The binder, a nanobody, covers a helical stretch of a TNT domain-containing protein from Lactobacillales. Methionine and phenylalanine side chains lie among acidic residues on this surface, with loops alongside.

Target sequence: MTLENGEVAYKSADLVNGQPVLVRSRNFLDEAGKIKWPAANGFVVDSAGNPITKPANLKAGQVIDRFGSNSGRFTSPVENGQKLAYDTRGLPYPEGYQIYHQYEVVKDINKANYEKAYNQLNDMDKFQLKMDMEEFGFRPEDIYNPQRGEIAKIFGQGGGIQIQLGTSVNWYEKLGFLREVKR

Starting binder: QVQLVESGGGLVQAGGSLRLSCAASGRTSSIRTTAWFRRAPGKEREFVAAITLKYGRLIYTDSVKGRFTISRDHAKNTVSLQMNSLRPEDTAVYYCAAFMPIPGTLSWDISWGQGTRVTVSA

Structure prediction before any mutation:
Amino acid sequence: MTLENGEVAYKSADLVNGQPVLVRSRNFLDEAGKIKWPAANGFVVDSAGNPITKPANLKAGQVIDRFGSNSGRFTSPVENGQKLAYDTRGLPYPEGYQIYHQYEVVKDINKANYEKAYNQLNDMDKFQLKMDMEEFGFRPEDIYNPQRGEIAKIFGQGGGIQIQLGTSVNWYEKLGFLREVKR
Amino acid sequence: QVQLVESGGGLVQAGGSLRLSCAASGRTSSIRTTAWFRRAPGKEREFVAAITLKYGRLIYTDSVKGRFTISRDHAKNTVSLQMNSLRPEDTAVYYCAAFMPIPGTLSWDISWGQGTRVTVSA
């Protein structure tokens, strides 16, 4: 199908809220029409299949970006004002289908700042974060140790850098780590 | 897919007690947490108390600790809020909410009841 912006898109057999997820290439779909999601969240893997990543060590003043809502957790660095090309990010979706966002790191993302920010949350937010940890299987360590690594040749040329947050961008905004900035 | 019905609200003098109930029906097996919220006239809805089903964790906002007790009736899919030592500032519409995880996401589907009114007279 052709999108309003002229992009060609293909319906997958994967549904979100009863609607087919769109992809930008038929080659991203298997024989059943399902998106060929990579292992290891799309990171390049070692010989044992483990993602090759290191701590992102995000510091105040750094900028990261994302194609998609603040409910997601996969981002990329913006260095010297330069965003990574879309095709390097391992994203299967049409680019124009995604809303682009940039976020400035407001405080160094580390254990000490996480503990301070957590203690300042109101009771509802503390409850909600603990509920999320139990249900979605992440821990405080995942929040204050975002991981970075190269994206494999998946859903395009790959080779970009992915920064995987421990939870949604929304939580990093509530914790005072990220603030959305103009793109 | 989950229906919630609150009951037990009413008019009570300061220092008195009320017991609210929240009865759940429908696909209740998907509920992970049930919580009470309240909305006072002219104010935004605020969190009061919650109980998690997996670990039975009880959580209260500071202003109600020691006065309110949330509990679950294992047999009836019912969560109750015992409200003791009521104060005029507890006057609000009290809402029950059920939290169900959305598979494949980091998000929750929330079902709300219609609310039950509590008025605490001075």
């Amino acid at each position: 199908m052709t999108l309003e912006n002229g992009e060609v898109a293909y319906k997958s057999a994967d549904l979100v809220n009863g609607q087919p997820v769109l992809v930008r290439s038929r080659n991203f779909l298997d024989e059943a029409g399902k998106i060929k999601w990579p292992a290891a969240n799309g990171f390049v893997v070692d010989s044992a299949g483990n993602p090759i990543t290191k701590p992102a060590n995000l510091k105040a003043g750094q900028v990261i970006d994302r194609f998609g809502s603040n409910s997601g957790r996969f981002t990329s660095p913006v260095e010297n004002g330069q965003k990574l090309a879309y095709d390097t990010r391992g994203l299967p979706y049409p680019e124009g289908y995604q809303i682009y966002h940039q976020y400035e790191v407001v405080k160094d993302i580390n254990k000490a700042n996480y503990e301070k920010a957590y203690n300042q949350l109101n009771d509802m937010d503390k409850f909600q974060l603990k509920m999320d940890m139990e249900e979605f299987g992440f821990r405080p360590e995942d929040i204050y140790n975002p991981q970075r690594g190269e994206i494999a040749k998946i859903f395009g040329q790959g080779g970009g850098i992915q920064i995987q947050l421990g939870t949604s961008v929304n939580w990093y905004e509530k914790l005072g780590f990220l603030r959305e900035v103009k793109r | 897919q989950v229906q919630l019905v609150e009951s037990g609200g009413g008019l009570v003098q300061a220092g008195g007690s009320l017991r609210l109930s929240c009865a759940a029906s429908g696909r209740t097996s998907s509920i992970r947490t049930t919580a009470w919220f309240r909305r006072a006239p002219g104010k935004e809805r605020e969190f009061v108390a919650a109980i998690t089903l997996k670990y039975g964790r009880l959580i209260y906002t500071d202003s109600v600790k020691g006065r309110f007790t949330i509990s679950r009736d294992h047999a009836k899919n019912t969560v109750s809020l015992q409200m003791n030592s009521l104060r005029p500032e507890d006057t609000a519409v009290y809402y029950c909410a059920a939290f169900m995880p959305i598979p494949g996401t980091l998000s929750w589907d929330i079902s709300w009841g219609q609310g039950t009114r509590v008025t605490v007279s001075a």

Both the complexes and the binding outcomes described here are computed, not measured. Numbering runs sequentially along each chain and follows no antibody scheme. All edits are in the binder, and each mutant is made from and compared with the parent sequence, meaning the best design so far.

At the start, binder Thr33, Phe37, Phe47, Ala50 and Phe99 together cover target Met124, Phe127 and Met131. Binder Arg32 and Arg57 form salt bridges with target Glu135 and Glu134, respectively.

If we swap in the Phe99→Val mutant, does the binder hold onto the target any differently?

Result: Yes, its predicted hold is far weaker. Phe99, in CDR3, rests against target Met131, and with valine the binder cannot be placed reliably. A short, branched side chain probably cannot fill the space of an aromatic ring.

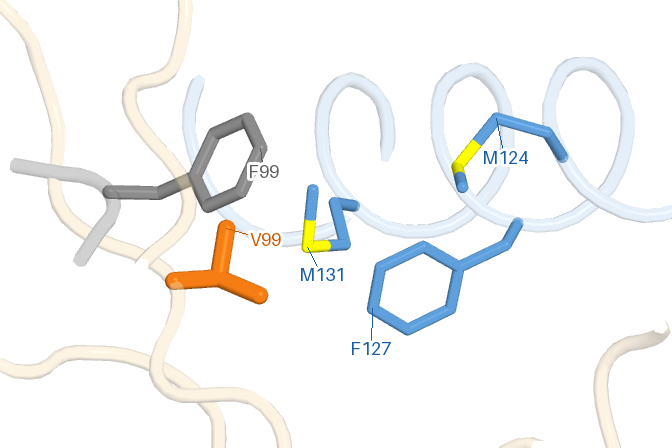
Phe99→Val near target Met124, Phe127 and Met131, with the old side chain gray, the new one orange and target residues blue. Dashes in these pictures mark polar contacts in a single prediction; the text goes by what most predictions agree on, which may be fewer bonds.

Does Arg57→Tyr weaken the interaction between binder and target?

Result: Yes, the modelled interaction weakens. This CDR2 position gives up its salt bridge, and tyrosine only grazes target Lys130 and Glu134. Binder Trp108 also loses contact with target Phe136. New hydrogen bonds from the backbone of binder Leu53 and Lys54 to target Glu134 apparently do not compensate.

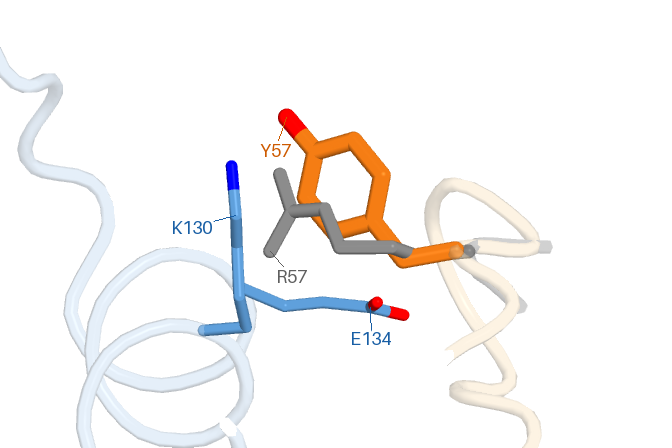
Arg57→Tyr near target Lys130 and Glu134, with the old binder laid onto the new pose.

Which word fits the Gly104→Phe mutant's binding: stronger or weaker?

Result: Stronger, by prediction, and this becomes the parent sequence. Glycine in CDR3 makes no lasting contact, whereas phenylalanine lies against target Asp14, Val16, Val21 and Trp37. Covering this largely nonpolar loop patch plausibly explains the gain. Binder Leu106 also adds a backbone hydrogen bond with target Ser71 and contact with target Arg73, while binder Trp108 settles against target Asp132.

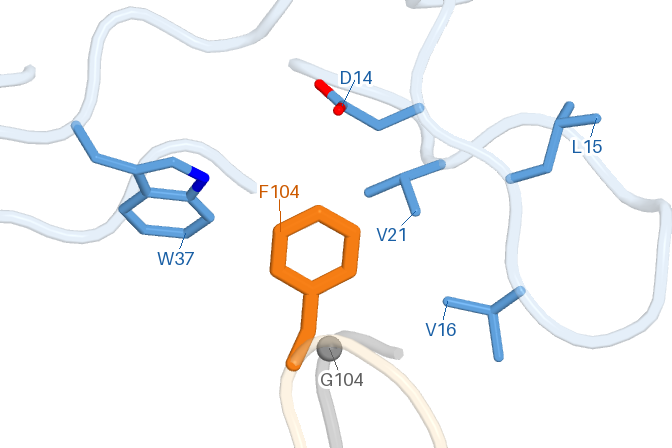
Gly104→Phe near target Asp14, Leu15, Val16, Val21 and Trp37, with the old binder laid onto the new pose.

Do Arg32→Phe and Pro101→Leu together improve or worsen binding?

Result: They greatly worsen predicted binding. In the parent sequence, Arg32 in CDR1 pairs with target Glu135, and Pro101 in CDR3 touches target Glu135 and Phe136. The mutant yields no trustworthy complex. Losing the charge pair or proline's stiffness could each matter, and their effects cannot be separated.

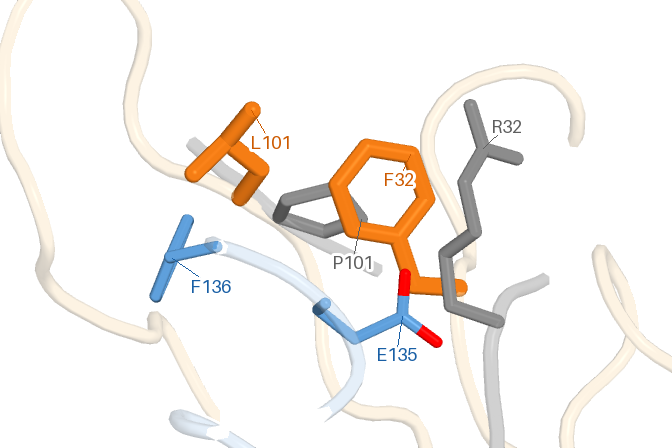
Arg32→Phe and Pro101→Leu near target Glu135 and Phe136.

With Phe99→Tyr and Trp108→Thr swapped in, does the binder hold on any differently?

Result: Yes, it is predicted to lose much of its hold. Phe99 contacts target Phe127 and Met131, while Trp108, also in CDR3, spans target Met131, Asp132, Glu135 and Phe136 and hydrogen-bonds to the aspartate. The mutant finds no convincing binding position. Threonine seems too small to replace tryptophan, though this pair alone cannot assign the loss.

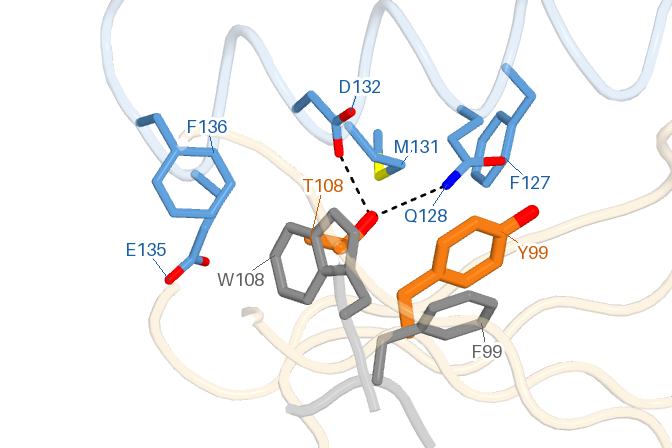
Phe99→Tyr and Trp108→Thr near target Phe127, Gln128, Met131, Asp132, Glu135 and Phe136.

Does Thr105→Asn weaken the interaction?

Result: Yes, the computed interaction is weaker. Thr105 in CDR3 only brushes target Ser71 and Phe136. Asparagine sits against that serine and hydrogen-bonds to it, so the contacts do not explain the decline.

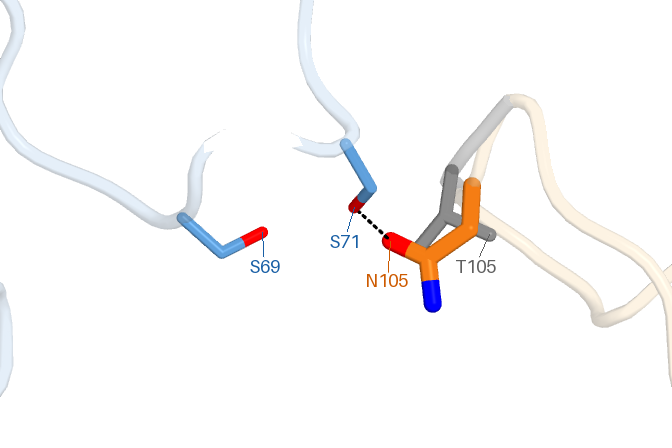
Thr105→Asn near target Ser69 and Ser71.

Is binding stronger or weaker for the mutant with Phe99→Val and Thr105→Glu?

Result: Weaker, in the prediction. Valine loses the ring's contact with target Phe127 and scarcely reaches target Met131, while Glu105 stays as peripheral as threonine. Binder Thr33 and Phe47 lose target Phe127, and binder Phe37 loses target Met124, although binder Thr52 and Ile59 gain contacts. Poorer hydrophobic packing would fit the earlier valine result, but glutamate may also contribute.

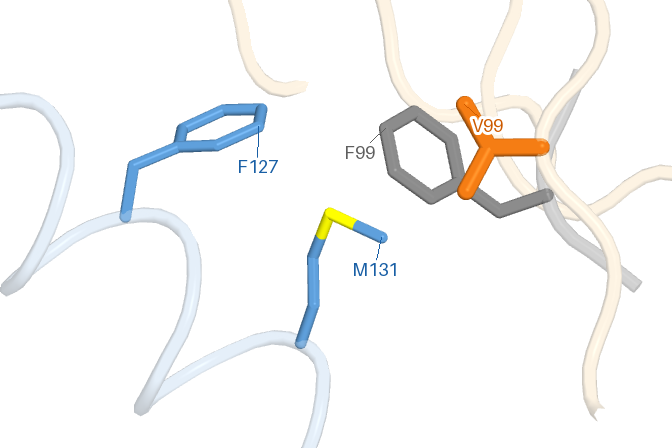
Phe99→Val near target Phe127 and Met131.

Can you tell whether Leu53→Pro improves or worsens binding?

Result: It worsens modelled binding. Neither residue makes steady contact from this CDR2 position, but other contacts suffer. Binder Thr52 loses its packing and Tyr55 its backbone hydrogen bond with target Glu134, and binder Thr61 loses a hydrogen bond to target Asp123. Proline's restricted backbone may distort the loop.

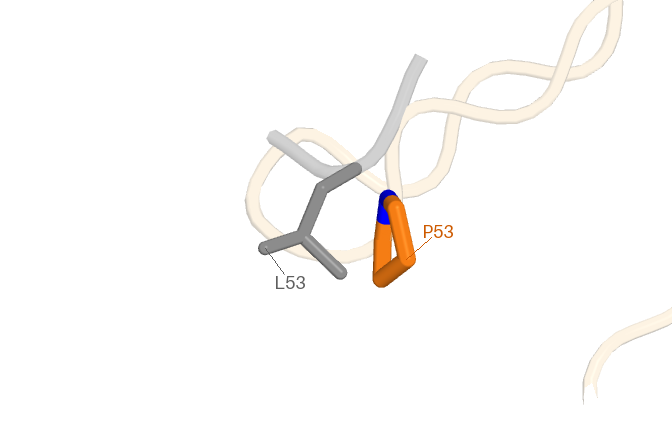
Leu53→Pro, with no target residue close enough to be drawn.

If we swap in Arg57→Glu, does the binder's hold change?

Result: Yes, it is expected to loosen. The salt bridge with target Glu134 gives way to two neighbouring negative charges, which probably repel. Binder Phe104 also slips away from target Val21.

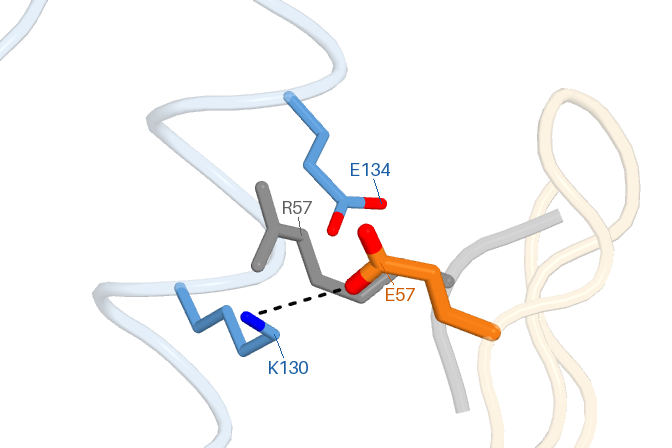
Arg57→Glu near target Lys130 and Glu134.

Does Leu106→Thr weaken the interaction with the target?

Result: Yes, the predicted weakening is large. Leu106 in CDR3 nestles against target Arg73, Phe136, Thr167 and Ser168, and its backbone bonds to that of target Ser71. With threonine, no dependable arrangement emerges. The smaller, more polar side chain likely leaves this site underfilled.

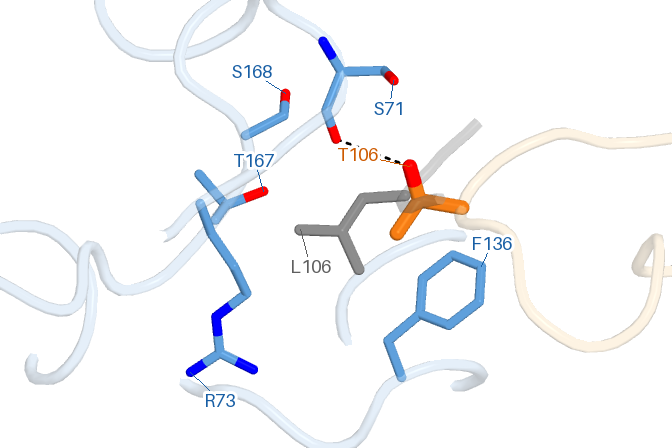
Leu106→Thr near target Ser71, Arg73, Phe136, Thr167 and Ser168.

Which describes binding with Lys54→Arg and Ser107→Arg: stronger or weaker?

Result: Far weaker, as modelled. Lys54 in CDR2 and Ser107 in CDR3 make only glancing contacts in the parent sequence. Arg54 gains a salt bridge with target Glu135 and Arg107 leans on target Ser71, but binder Phe104 loses target Asp14, Val21 and Trp37. That loss may outweigh the gains, and either edit could be responsible.

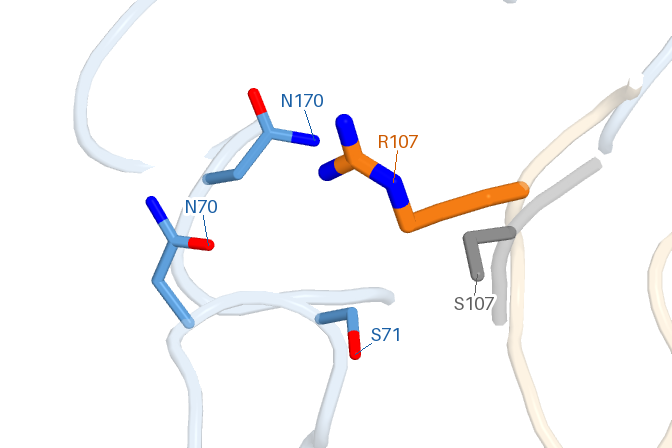
Ser107→Arg near target Asn70, Ser71 and Asn170.

Does combining Tyr55→Lys with Met100→Ile improve or worsen binding?

Result: It improves predicted binding, and both edits join Phe104 in the parent sequence. Like tyrosine, Lys55 in CDR2 lies against target Glu134 and bonds to it through the backbone. Position 100 in CDR3 has no consistent target contact before or after. These contacts leave the gain unexplained. A positive charge may suit the acidic surface, but neither edit is tested alone.

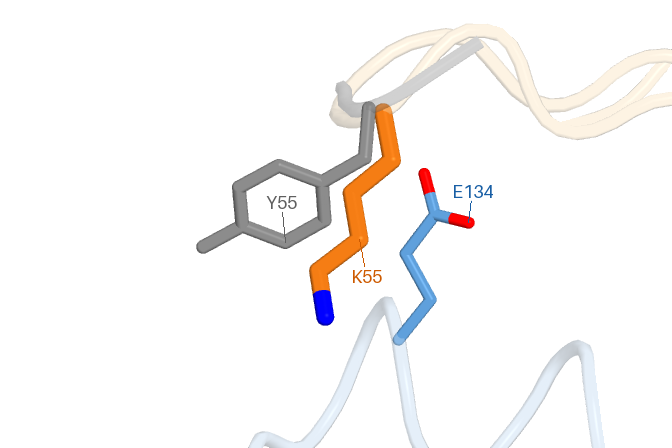
Tyr55→Lys near target Glu134.

If we swap in Lys54→Arg alone, does the binder hold on any differently?

Result: Yes, its computed hold weakens. In the current parent sequence, Lys54 contacts target Glu134 through packing and a backbone hydrogen bond. It also forms a salt bridge with target Glu135 and bonds to that residue's backbone. Arginine makes only a hydrogen bond to the backbone of target Glu134, and binder Phe47 loses target Met124. Arginine's broader tip may fit less well despite its equal charge.

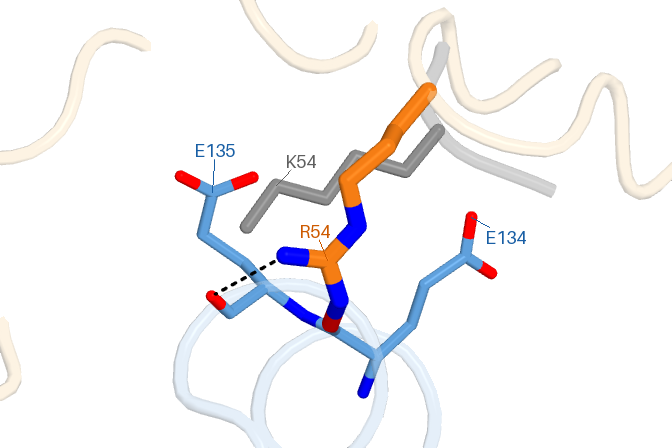
Lys54→Arg near target Glu134 and Glu135.

Does Lys54→Leu weaken the interaction?

Result: Yes, it is predicted to. Leucine keeps none of lysine's contacts with target Glu134 and Glu135, and binder Phe47 again parts from target Met124. A nonpolar side chain presumably has little to offer these glutamates.

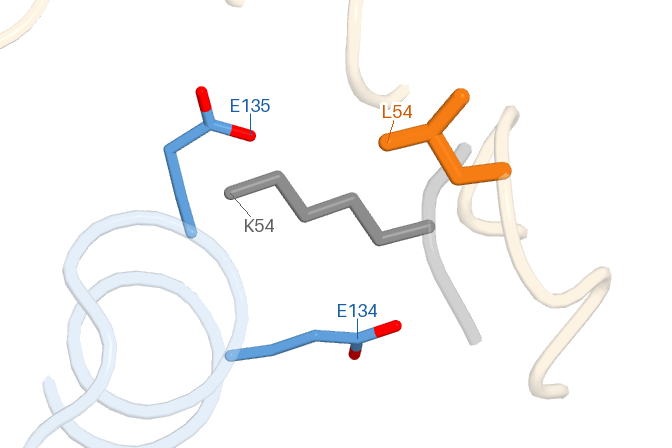
Lys54→Leu near target Glu134 and Glu135.

Is the Phe99→Tyr mutant's binding stronger or weaker?

Result: Neither; predicted binding is about equal, and the parent sequence stays. Tyrosine retains contact with target Met131, though not with target Phe127, so an aromatic ring appears sufficient. This points to Trp108→Thr as the likelier problem in the earlier pair, although the parent sequence has since changed.

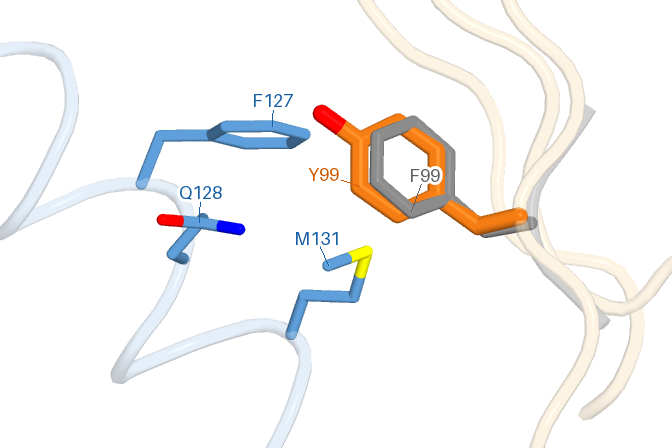
Phe99→Tyr near target Phe127, Gln128 and Met131.

Can you tell whether Arg57→Thr improves or worsens binding?

Result: It improves modelled binding, and Thr57 enters the parent sequence. A hydrogen bond to target Glu134 replaces the salt bridge, and binder Ile59 gains contact with target Lys130. Given the tyrosine and glutamate results, this position seems to need a favorable polar contact, which a compact, uncharged residue can supply.

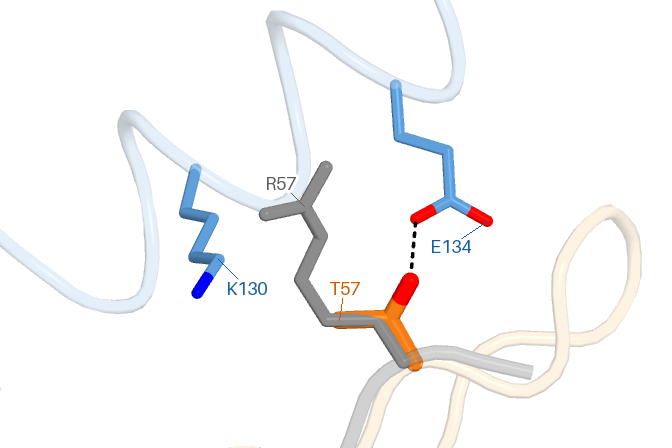
Arg57→Thr near target Lys130 and Glu134.

With Thr57 in place, does swapping in Phe99→Tyr change the binder's hold?

Result: Not really; the predicted hold is much the same, and Phe99 stays. Both rings rest on target Phe127 and Met131, and the added hydroxyl brings no evident benefit.

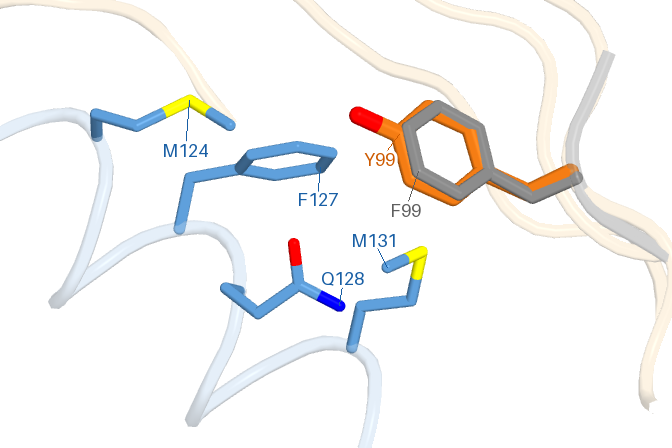
Phe99→Tyr near target Met124, Phe127, Gln128 and Met131.

The best design in this ranked series carries Tyr55→Lys, Arg57→Thr, Met100→Ile and Gly104→Phe, and is predicted to bind far better than the start.

Final binder: QVQLVESGGGLVQAGGSLRLSCAASGRTSSIRTTAWFRRAPGKEREFVAAITLKKGTLIYTDSVKGRFTISRDHAKNTVSLQMNSLRPEDTAVYYCAAFIPIPFTLSWDISWGQGTRVTVSA

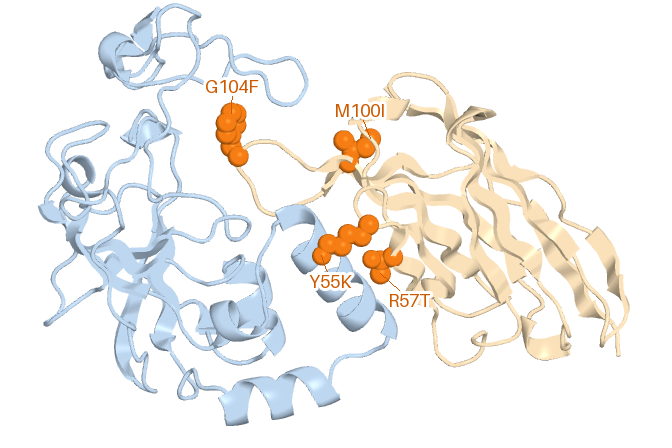
The whole final complex, with the target pale blue, the binder pale orange and side chains that differ from the start as orange spheres.

The predictions favor a binder whose CDR3 covers both the helix and the neighbouring loops with large, mostly nonpolar side chains. That means phenylalanine or tyrosine at 99 over target Phe127 and Met131, phenylalanine at 104 against target Val16, Val21 and Trp37, and leucine at 106 beside target Phe136 and Thr167. Tryptophan at 108 probably matters too. Binder Thr33, Phe37, Phe47 and Ala50 complete the hydrophobic cover, though no mutant tests them.

Around target Glu134 and Glu135, the predictions favor polar partners: lysine at binder position 54 and threonine at 57. Binder Arg32, Lys55, Ile100 and Pro101 are reasonable to keep, on the evidence of paired edits only. The predictions argue against shrinking positions 99 or 106, and against proline at 53, arginine or leucine at 54, glutamate or tyrosine at 57, and asparagine at 105. An added hydrogen bond or salt bridge does not ensure better predicted binding, especially when hydrophobic packing is lost elsewhere.